A tryptophan near the end of the target's chain offers a binder a broad, flat ring to lean against, with leucines, a histidine and several charged side chains sharing the site. The target is a dGTP triphosphohydrolase inhibitor, possibly just one domain of it, and the binder is a nanobody of 123 residues.

Target sequence: MGRLYSGNLAAYKDAIKRLREDHSVDVVVETYRREDYAQRRWVAGETLRVVLRNGVELTSKRFEQSDEDVRCNAQTEWLRKVHSDLKHWK

Starting nanobody: QVKLEESGGGSVQAGGSLRLSCAASGHINGAYAMGWFRQVPGKEREGVARIIVGARSTWYADSVRDRFTISQDNAKNTVYLQMNSLKLEDTAIYYCTLKRLNRANFSGGKLVWGQGTQVTVSS

Co-folded model of the target and the binder:
Amino acid sequence: MGRLYSGNLAAYKDAIKRLREDHSVDVVVETYRREDYAQRRWVAGETLRVVLRNGVELTSKRFEQSDEDVRCNAQTEWLRKVHSDLKHWK
Amino acid sequence: QVKLEESGGGSVQAGGSLRLSCAASGHINGAYAMGWFRQVPGKEREGVARIIVGARSTWYADSVRDRFTISQDNAKNTVYLQMNSLKLEDTAIYYCTLKRLNRANFSGGKLVWGQGTQVTVSS
């Protein structure tokens, strides 16, 4: 989904870059649609997958916020949490 | 069942070096970490070093930081502990460990333990 340059997009890209550089993991973004039976409509979303160098998925999360900036910020916050957990895991 | 095979222990004079190896075999689903604990008789086991297999996420106990290095061979499910500048207090039984990672925060979980290998540092 294309969007004009913004501070939110820059923060999002930086969060991905930090994961790649600091921990040697990758972030794969997968779009999807699902049916919301309660509201009788289709919902669009993105799954962010954090993947190890050996191809194994470390963790993932789905994001379905319809507002692009809200979703971008939620994704950035989650990516930063993953980065912190990788630094402080026990 | 996951099995851990350790090697590389032995005796060395203070200031010397040893390299421990640990190979994991068996069914390993999902992401996991490997590392070492050590135990001096009469004391509790303490963590030494850990690494997330497939990432550069490592941890070291303060007592070994800058002297020990954990590394991995992704092709072999094997991790290594290079122990340099060994001190008398490094004498212990070293246990290889493996832990599957919690998807939420990568912490917790049940450890799989190796059989242990003796490291003895003498003056």

Every structure and outcome here is computed, with a model's assessment of the interface standing in for an experiment. Residues are numbered sequentially along each chain, not by an antibody scheme. Edits are always in the binder, and each round is compared with the reference, the best design so far, which is initially the starting nanobody.

## Round 1: Positions 52 and 56

In CDR2, binder I52 rests against target W89, while binder R56 lies along target H23 and S24 and hydrogen bonds to both. What does I52→T/R56→D do?

Predicted binding is greatly reduced, and the model finds no reliable placement for the nanobody. Threonine may cover the tryptophan less well than isoleucine, but its effect cannot be separated from that of the charge reversal.

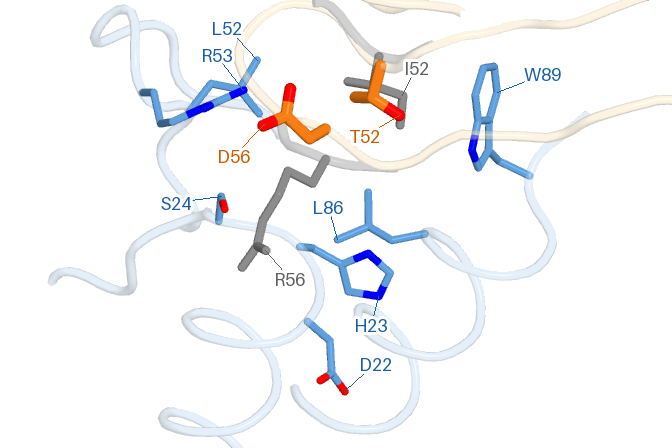
I52→T/R56→D laid onto the reference pose near target H23, S24 and W89, with old side chains gray, new ones orange and target residues blue. Only one of the repeated predictions is pictured each time, with dashes for its possible hydrogen bonds; the text counts only contacts that most of the models share.

## Round 2: Positions 103 and 107

In CDR3, binder R103 forms a salt bridge with target E57 and hydrogen bonds with target T59 and S60. Binder S107 hydrogen bonds to the backbone of target K90. How does R103→Q/S107→G fare?

Predicted affinity falls steeply, leaving the binding geometry uncertain. Glutamine has no charge and glycine no hydroxyl, so either edit could remove a polar anchor.

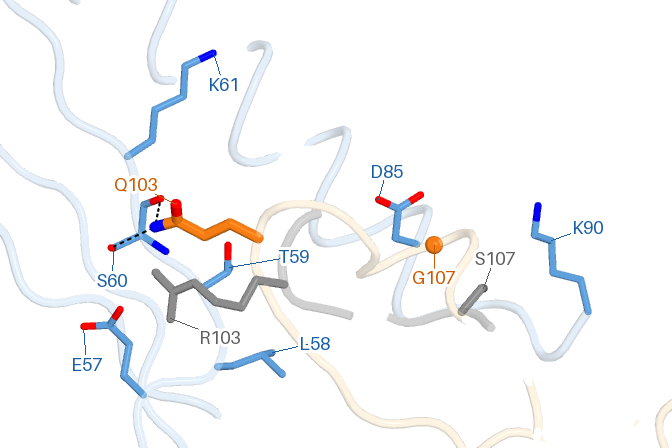
R103→Q/S107→G with target E57, T59, S60 and K90.

## Round 3: Positions 103 and 106

Binder F106 sits among target L58, T59, V82, D85 and L86, close to where binder R103 pairs with target E57. What follows from R103→M/F106→W?

The pair is predicted to destabilize the complex severely. M103 lies against target L58 and T59 without a salt bridge, and W106 touches target D85 and W89 instead of the leucines. Binder I52 gains contact with target L52, but binder A104 and S107 lose their hydrogen bonds to target K81 and K90. The lost charge and the larger ring are both plausible causes.

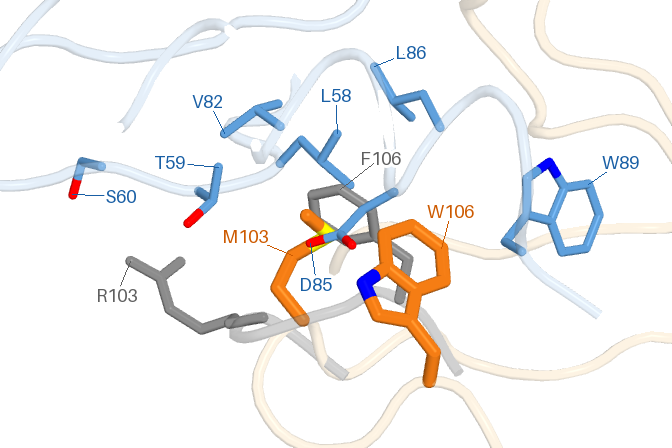
R103→M/F106→W with target L58, T59, D85, L86 and W89.

## Round 4: Positions 55 and 56

Binder A55 only grazes target H23, V25 and L52, and its neighbor R56 bonds to target H23 and S24. What is the effect of A55→W/R56→H?

Predicted binding is much reduced, and no dependable pose emerges. Tryptophan may be too bulky for this turn of CDR2, though the histidine could also contribute.

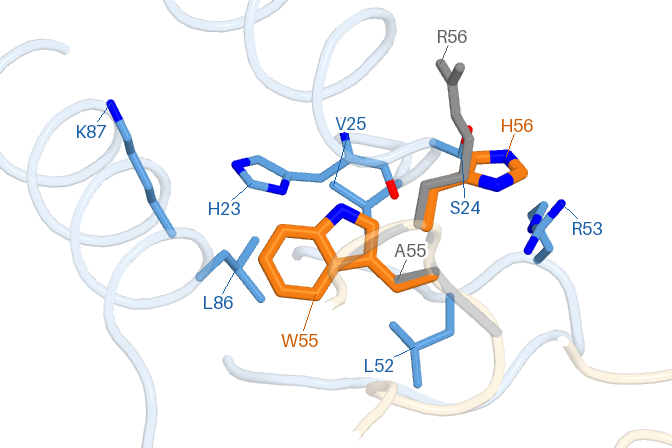
A55→W/R56→H laid onto the reference pose near target H23, S24, V25 and L52.

## Round 5: Positions 33, 103 and 105

Binder A33 in CDR1 touches target W89, R103 pairs with target E57, and N105 brushes target K81, D85 and W89. How does the complex respond to A33→M/R103→E/N105→I?

Predicted affinity falls a long way, with no trustworthy structure to inspect. Glutamate at 103 would face the like charge of target E57, a likely penalty, and methionine might crowd the tryptophan.

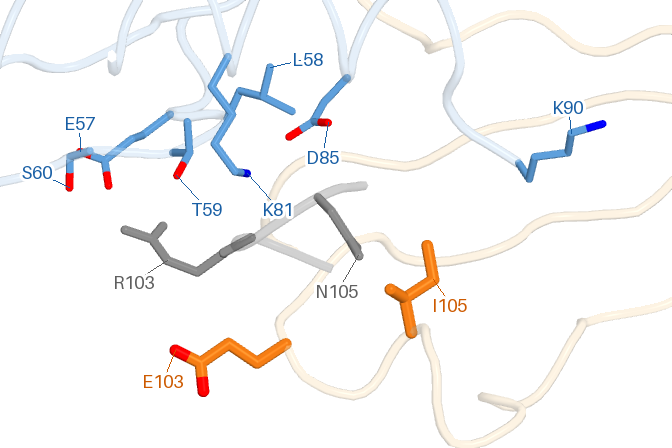
R103→E/N105→I laid onto the reference pose near target E57, T59, K81 and D85.

## Round 6: Positions 30, 31 and 107

In CDR1, binder G30 skims target V56 and A31 meets target L58, while S107 in CDR3 bonds to the target K90 backbone. What comes of G30→D/A31→G/S107→N?

The model predicts a far less stable complex and cannot settle on an arrangement. Removing a methyl group and adding a charge may both suit this nonpolar patch poorly, although the asparagine's part is unknown.

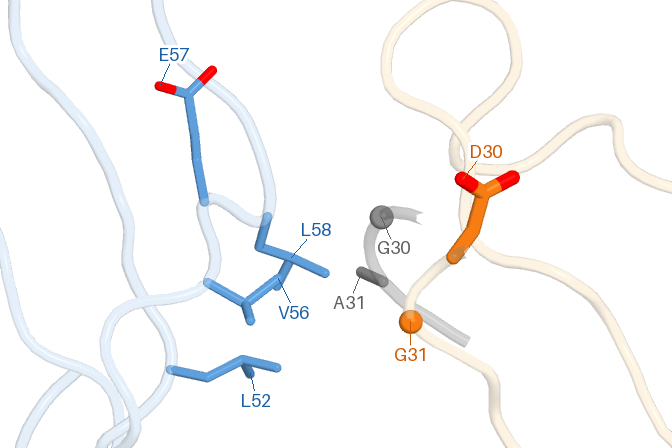
G30→D/A31→G with target L52, V56 and L58.

## Round 7: Positions 50, 103 and 106

Binder R50 leans on target W89, R103 bridges to target E57, and F106 nestles by target L58, V82 and L86. Where does the conservative set R50→K/R103→K/F106→Y lead?

Predicted binding is reduced. K50 keeps target W89 and bonds to the K90 backbone, and K103 keeps the salt bridge but not the bond to target S60. Y106 gains a backbone bond to target W89 while losing V82 and L86, perhaps because its hydroxyl fits that greasy spot badly. Elsewhere, binder W59 reaches target K90, but binder S57 leaves the tryptophan and binder K99 and A104 lose hydrogen bonds.

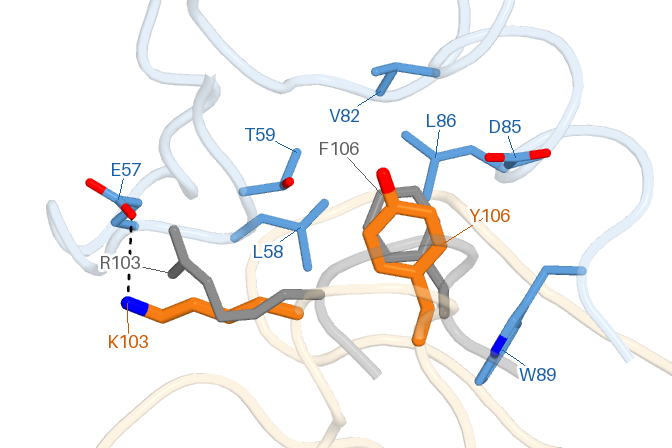
R103→K/F106→Y with target E57, L58, V82, L86 and W89.

## Round 8: Positions 54, 55 and 105

Binder G54 makes a backbone-to-backbone hydrogen bond with target R53. Binder A55 lightly touches target H23, V25 and L52, as N105 does target K81, D85 and W89. What does G54→L/A55→F/N105→R bring?

Predicted affinity falls sharply, and the pose is unresolved. Glycine allows close backbone approach and unusual bends, which large side chains at 54 and 55 might prevent.

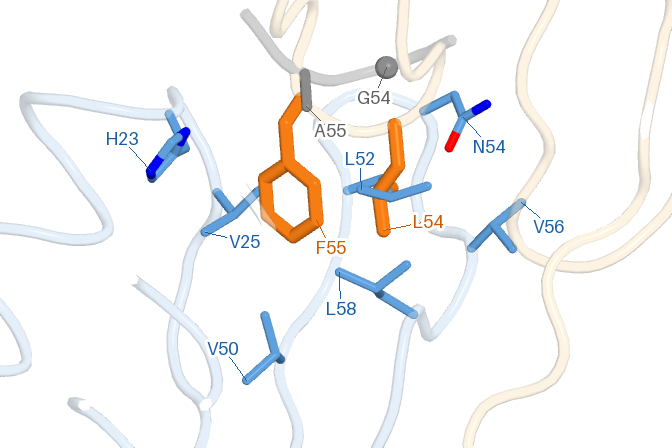
G54→L/A55→F laid onto the reference pose near target H23, V25, L52 and V56.

## Round 9: Positions 55, 103 and 106

Binder A55 sits at the fringe of target H23, R103 pairs with target E57, and F106 covers target L58 and L86. How is A55→S/R103→E/F106→L received?

These edits are predicted to destabilize the complex greatly, and no credible placement results. Repulsion between binder E103 and target E57 is again a reasonable suspect, so the round says little about the serine or leucine.

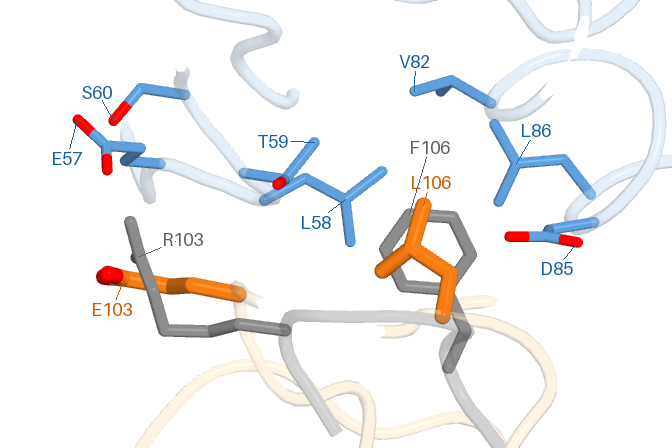
R103→E/F106→L with target E57, L58, T59 and L86.

## Round 10: Positions 54 and 105

Binder G54 bonds to the backbone of target R53, and N105 lies at the edge of target K81, D85 and W89. What happens with G54→P/N105→R?

Predicted binding is heavily reduced, without a clear docking geometry. Proline restricts the backbone and lacks an amide hydrogen, which could disrupt the turn. However, both rounds that replace G54 also carry N105→R, so the blame cannot be assigned.

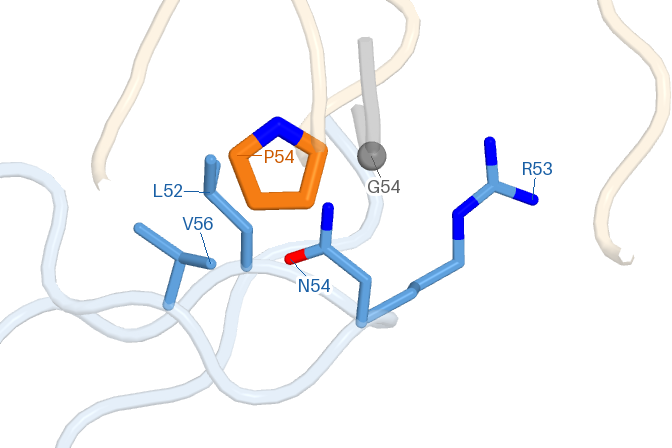
G54→P laid onto the reference pose near target L52, R53, N54 and V56.

## Round 11: Positions 103 and 105

Binder R103 engages target E57, T59 and S60, whereas N105 makes only glancing contact around target D85. What does R103→K/N105→Y yield?

There is a large fall in predicted affinity. Y105 settles against target L58, T59 and D85, much of the surface that binder F106 uses in the reference, and K103 has no salt bridge. Binder A104 loses its bond to target K81, and binder S57 leaves target W89 and moves its hydrogen bond from target H23 to the L86 backbone. Since lysine keeps the bridge in round 7, the tyrosine may be displacing the loop.

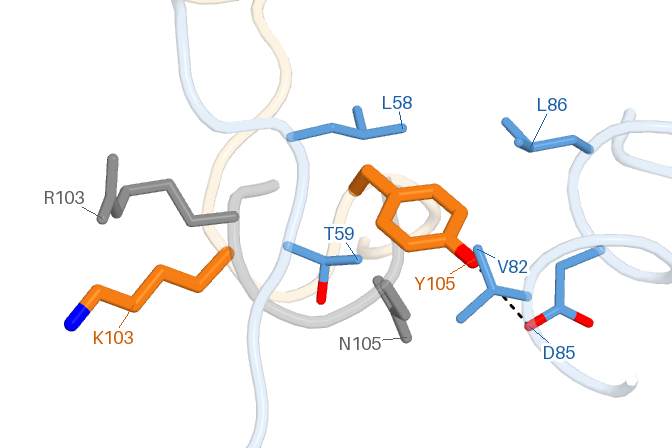
R103→K/N105→Y with the old binder laid onto the new pose, near target L58, T59 and D85.

## Round 12: Positions 52, 56 and 103

Binder I52 contacts target W89, R56 contacts target H23 and S24, and R103 contacts target E57. What is the result of I52→P/R56→K/R103→F?

The complex is predicted to be far less stable, and its arrangement is in doubt. Proline could distort CDR2 beside the tryptophan, and phenylalanine cannot form a salt bridge.

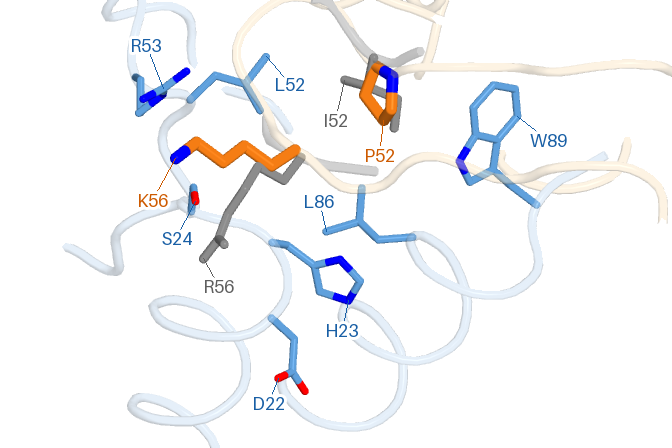
I52→P/R56→K with target H23, S24, L86 and W89.

## Round 13: Positions 33, 56 and 103

Binder A33 sits against target W89, R56 bonds to target H23 and S24, and R103 pairs with target E57. How does A33→M/R56→D/R103→E turn out?

Predicted binding is drastically reduced, with no convincing pose. The edits at 33 and 103 recur from round 5, which ends similarly, so they could explain this without any harm from the aspartate.

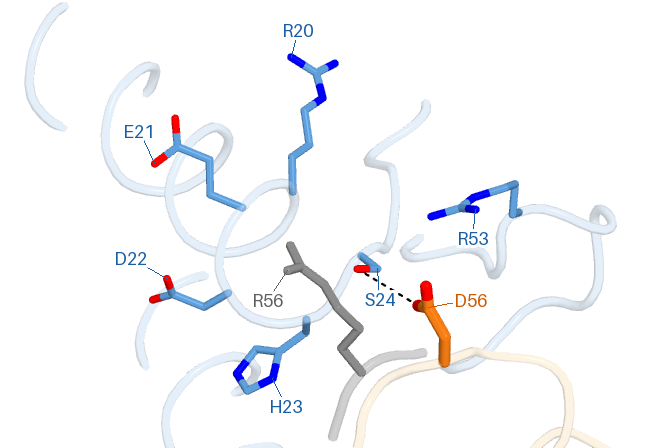
R56→D with target E21, D22, H23, S24 and R53.

## Round 14: Positions 57, 103 and 106

Binder S57 hydrogen bonds to target H23 and touches L86 and W89. Binder R103 bridges to target E57, and F106 spans target L58, T59, V82, D85 and L86. What does S57→T/R103→K/F106→I do?

Predicted binding is improved, and this design becomes the reference. T57 keeps the serine's contacts and also presses against target H23, plausibly through its extra methyl group. K103 retains the salt bridge and the backbone bond to target T59. I106 touches target L58 and L86, and its backbone bonds to target W89.

Binder R50 now bonds to the target K90 backbone and binder W59 lies against target W89 and K90, while binder K99, A104 and S107 lose hydrogen bonds. A smaller nonpolar residue at 106 may let the loops seat more closely, but no edit can take sole credit.

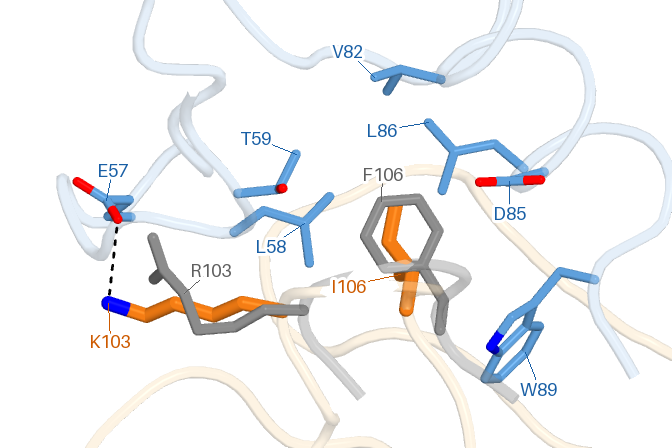
R103→K/F106→I with target E57, L58, T59, L86 and W89.

## Round 15: Positions 50 and 52

In the new reference, binder R50 and I52 both touch target W89, and R50 also bonds to the target K90 backbone. How does R50→Y/I52→M compare?

Predicted affinity falls markedly, and the nanobody cannot be placed with any certainty. A rigid tyrosine and a flexible methionine may fit around the tryptophan less well than the residues they replace.

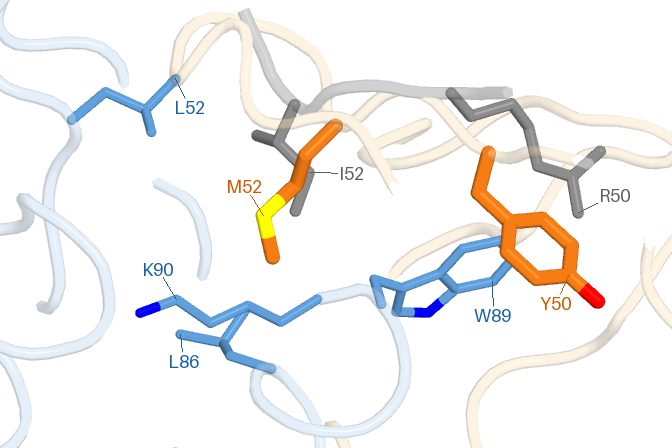
R50→Y/I52→M with target L52, L86, W89 and K90.

## Round 16: Positions 51, 101 and 105

Binder I51 grazes target W89, L101 grazes target L58 and W89, and N105 grazes target D85. What follows from I51→Y/L101→S/N105→S?

The edits are predicted to destabilize the complex badly, and no firm pose is found. Such faint contacts do not explain the loss, though these residues may support the loops from within the nanobody.

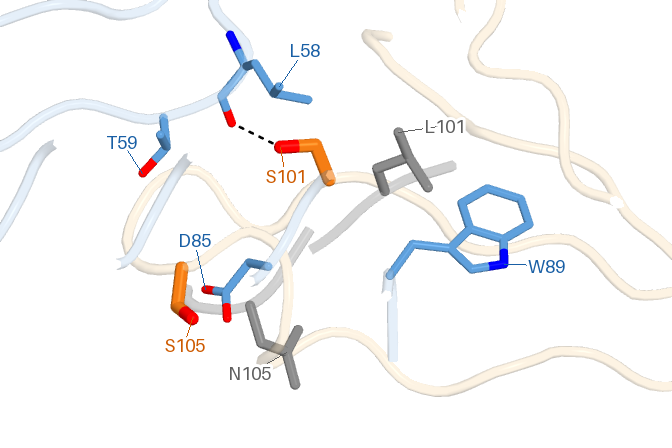
L101→S/N105→S with target L58, T59, D85 and W89.

## Round 17: Positions 50, 52 and 55

Binder R50 and I52 flank target W89, with R50 also bonded to target K90, and the backbone of binder A55 now bonds to target R53. What comes of R50→K/I52→P/A55→D?

Predicted binding is greatly reduced, and the model offers no reliable structure. Lysine at 50 still reaches the tryptophan in round 7, so suspicion falls more on the proline or the aspartate.

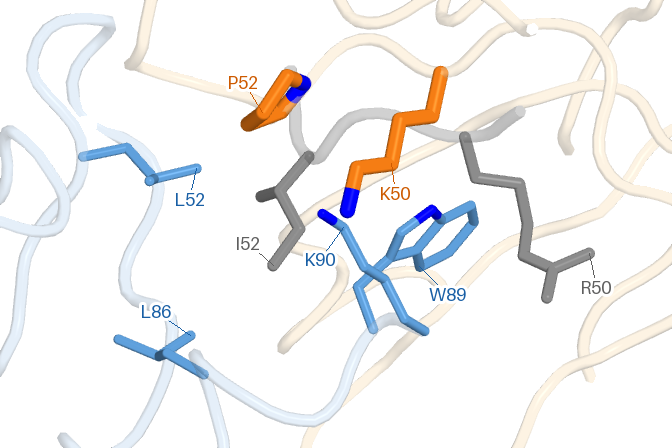
R50→K/I52→P with target L52, L86, W89 and K90.

## Round 18: Positions 56 and 106

Binder R56 lies along target H23 and S24, bonding to both and now to the target E21 backbone. Binder I106 touches target L58 and L86 and bonds to W89 through its backbone. What is the effect of R56→D/I106→L?

Predicted affinity rises, and both edits are carried into a new reference. D56 gives up target E21, keeps H23 and S24, and gains a salt bridge with target R53. L106 makes the same contacts as isoleucine. The new charge pair is the likelier cause, though it is not tested alone. The losses with D56 in rounds 1 and 13 may therefore reflect its companion edits or the earlier reference.

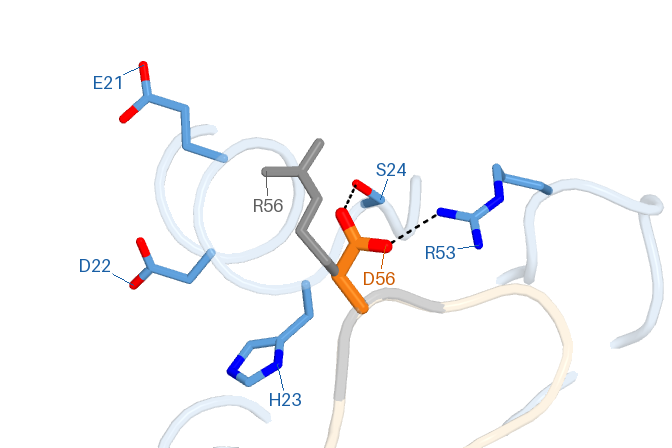
R56→D with target E21, H23, S24 and R53.

## Round 19: Positions 33 and 51

Binder A33 rests against target W89, which binder I51 only skims. How does A33→I/I51→F fare?

Predicted affinity falls steeply, and the pose is left uncertain. Isoleucine at 33 may crowd the tryptophan, as methionine may have done, and an aromatic ring at 51 may strain the nanobody's own core.

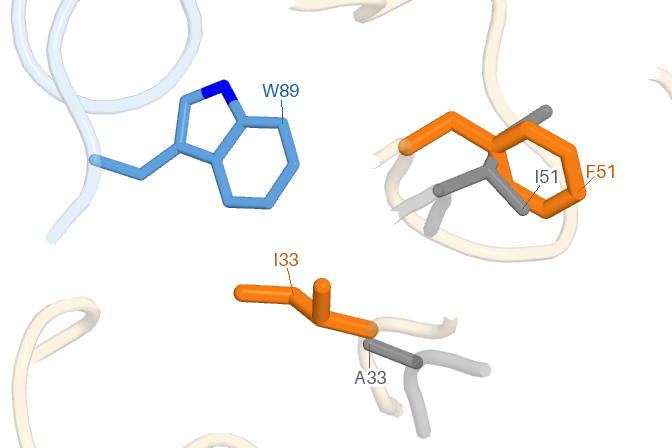
A33→I/I51→F with target W89.

## What the predictions favor

The best design is the reference from round 18. It differs from the start by R56→D/S57→T/R103→K/F106→L, its predicted binding is improved, and its interface is modelled with confidence.

Final nanobody: QVKLEESGGGSVQAGGSLRLSCAASGHINGAYAMGWFRQVPGKEREGVARIIVGADTTWYADSVRDRFTISQDNAKNTVYLQMNSLKLEDTAIYYCTLKRLNKANLSGGKLVWGQGTQVTVSS

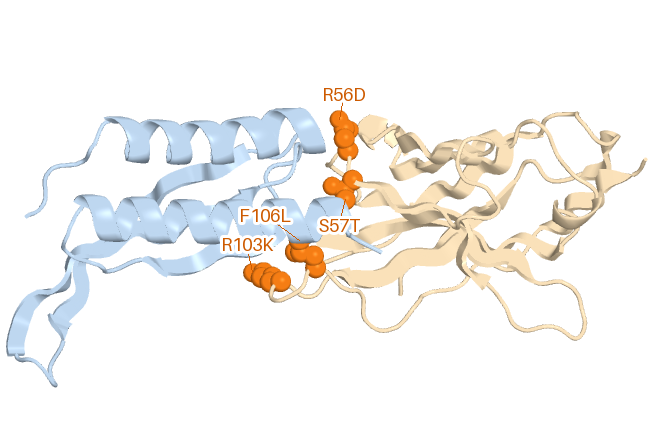
The whole final complex, with the target pale blue, the binder pale orange and side chains that differ from the start as orange spheres.

The predictions favor a close fit around target W89, supplied by a small residue at binder position 33, arginine at 50, isoleucine at 52, threonine at 57 and tryptophan at 59. Target L58 and L86 suit a medium aliphatic side chain at binder 106, with binder A31 also covering L58.

On the polar side, they favor a positive residue at binder 103 facing target E57 and an aspartate at binder 56 facing target R53 and S24. Binder T57 bonds to target H23, and compact G54 and A55 offer their backbones to target R53.

The edits to avoid, with the caution that each was tested alongside others, are neutral or acidic residues at binder 103, added bulk at 33, 51, 54, 55 or 105, proline at 52 or 54, and rings larger than phenylalanine's at 106.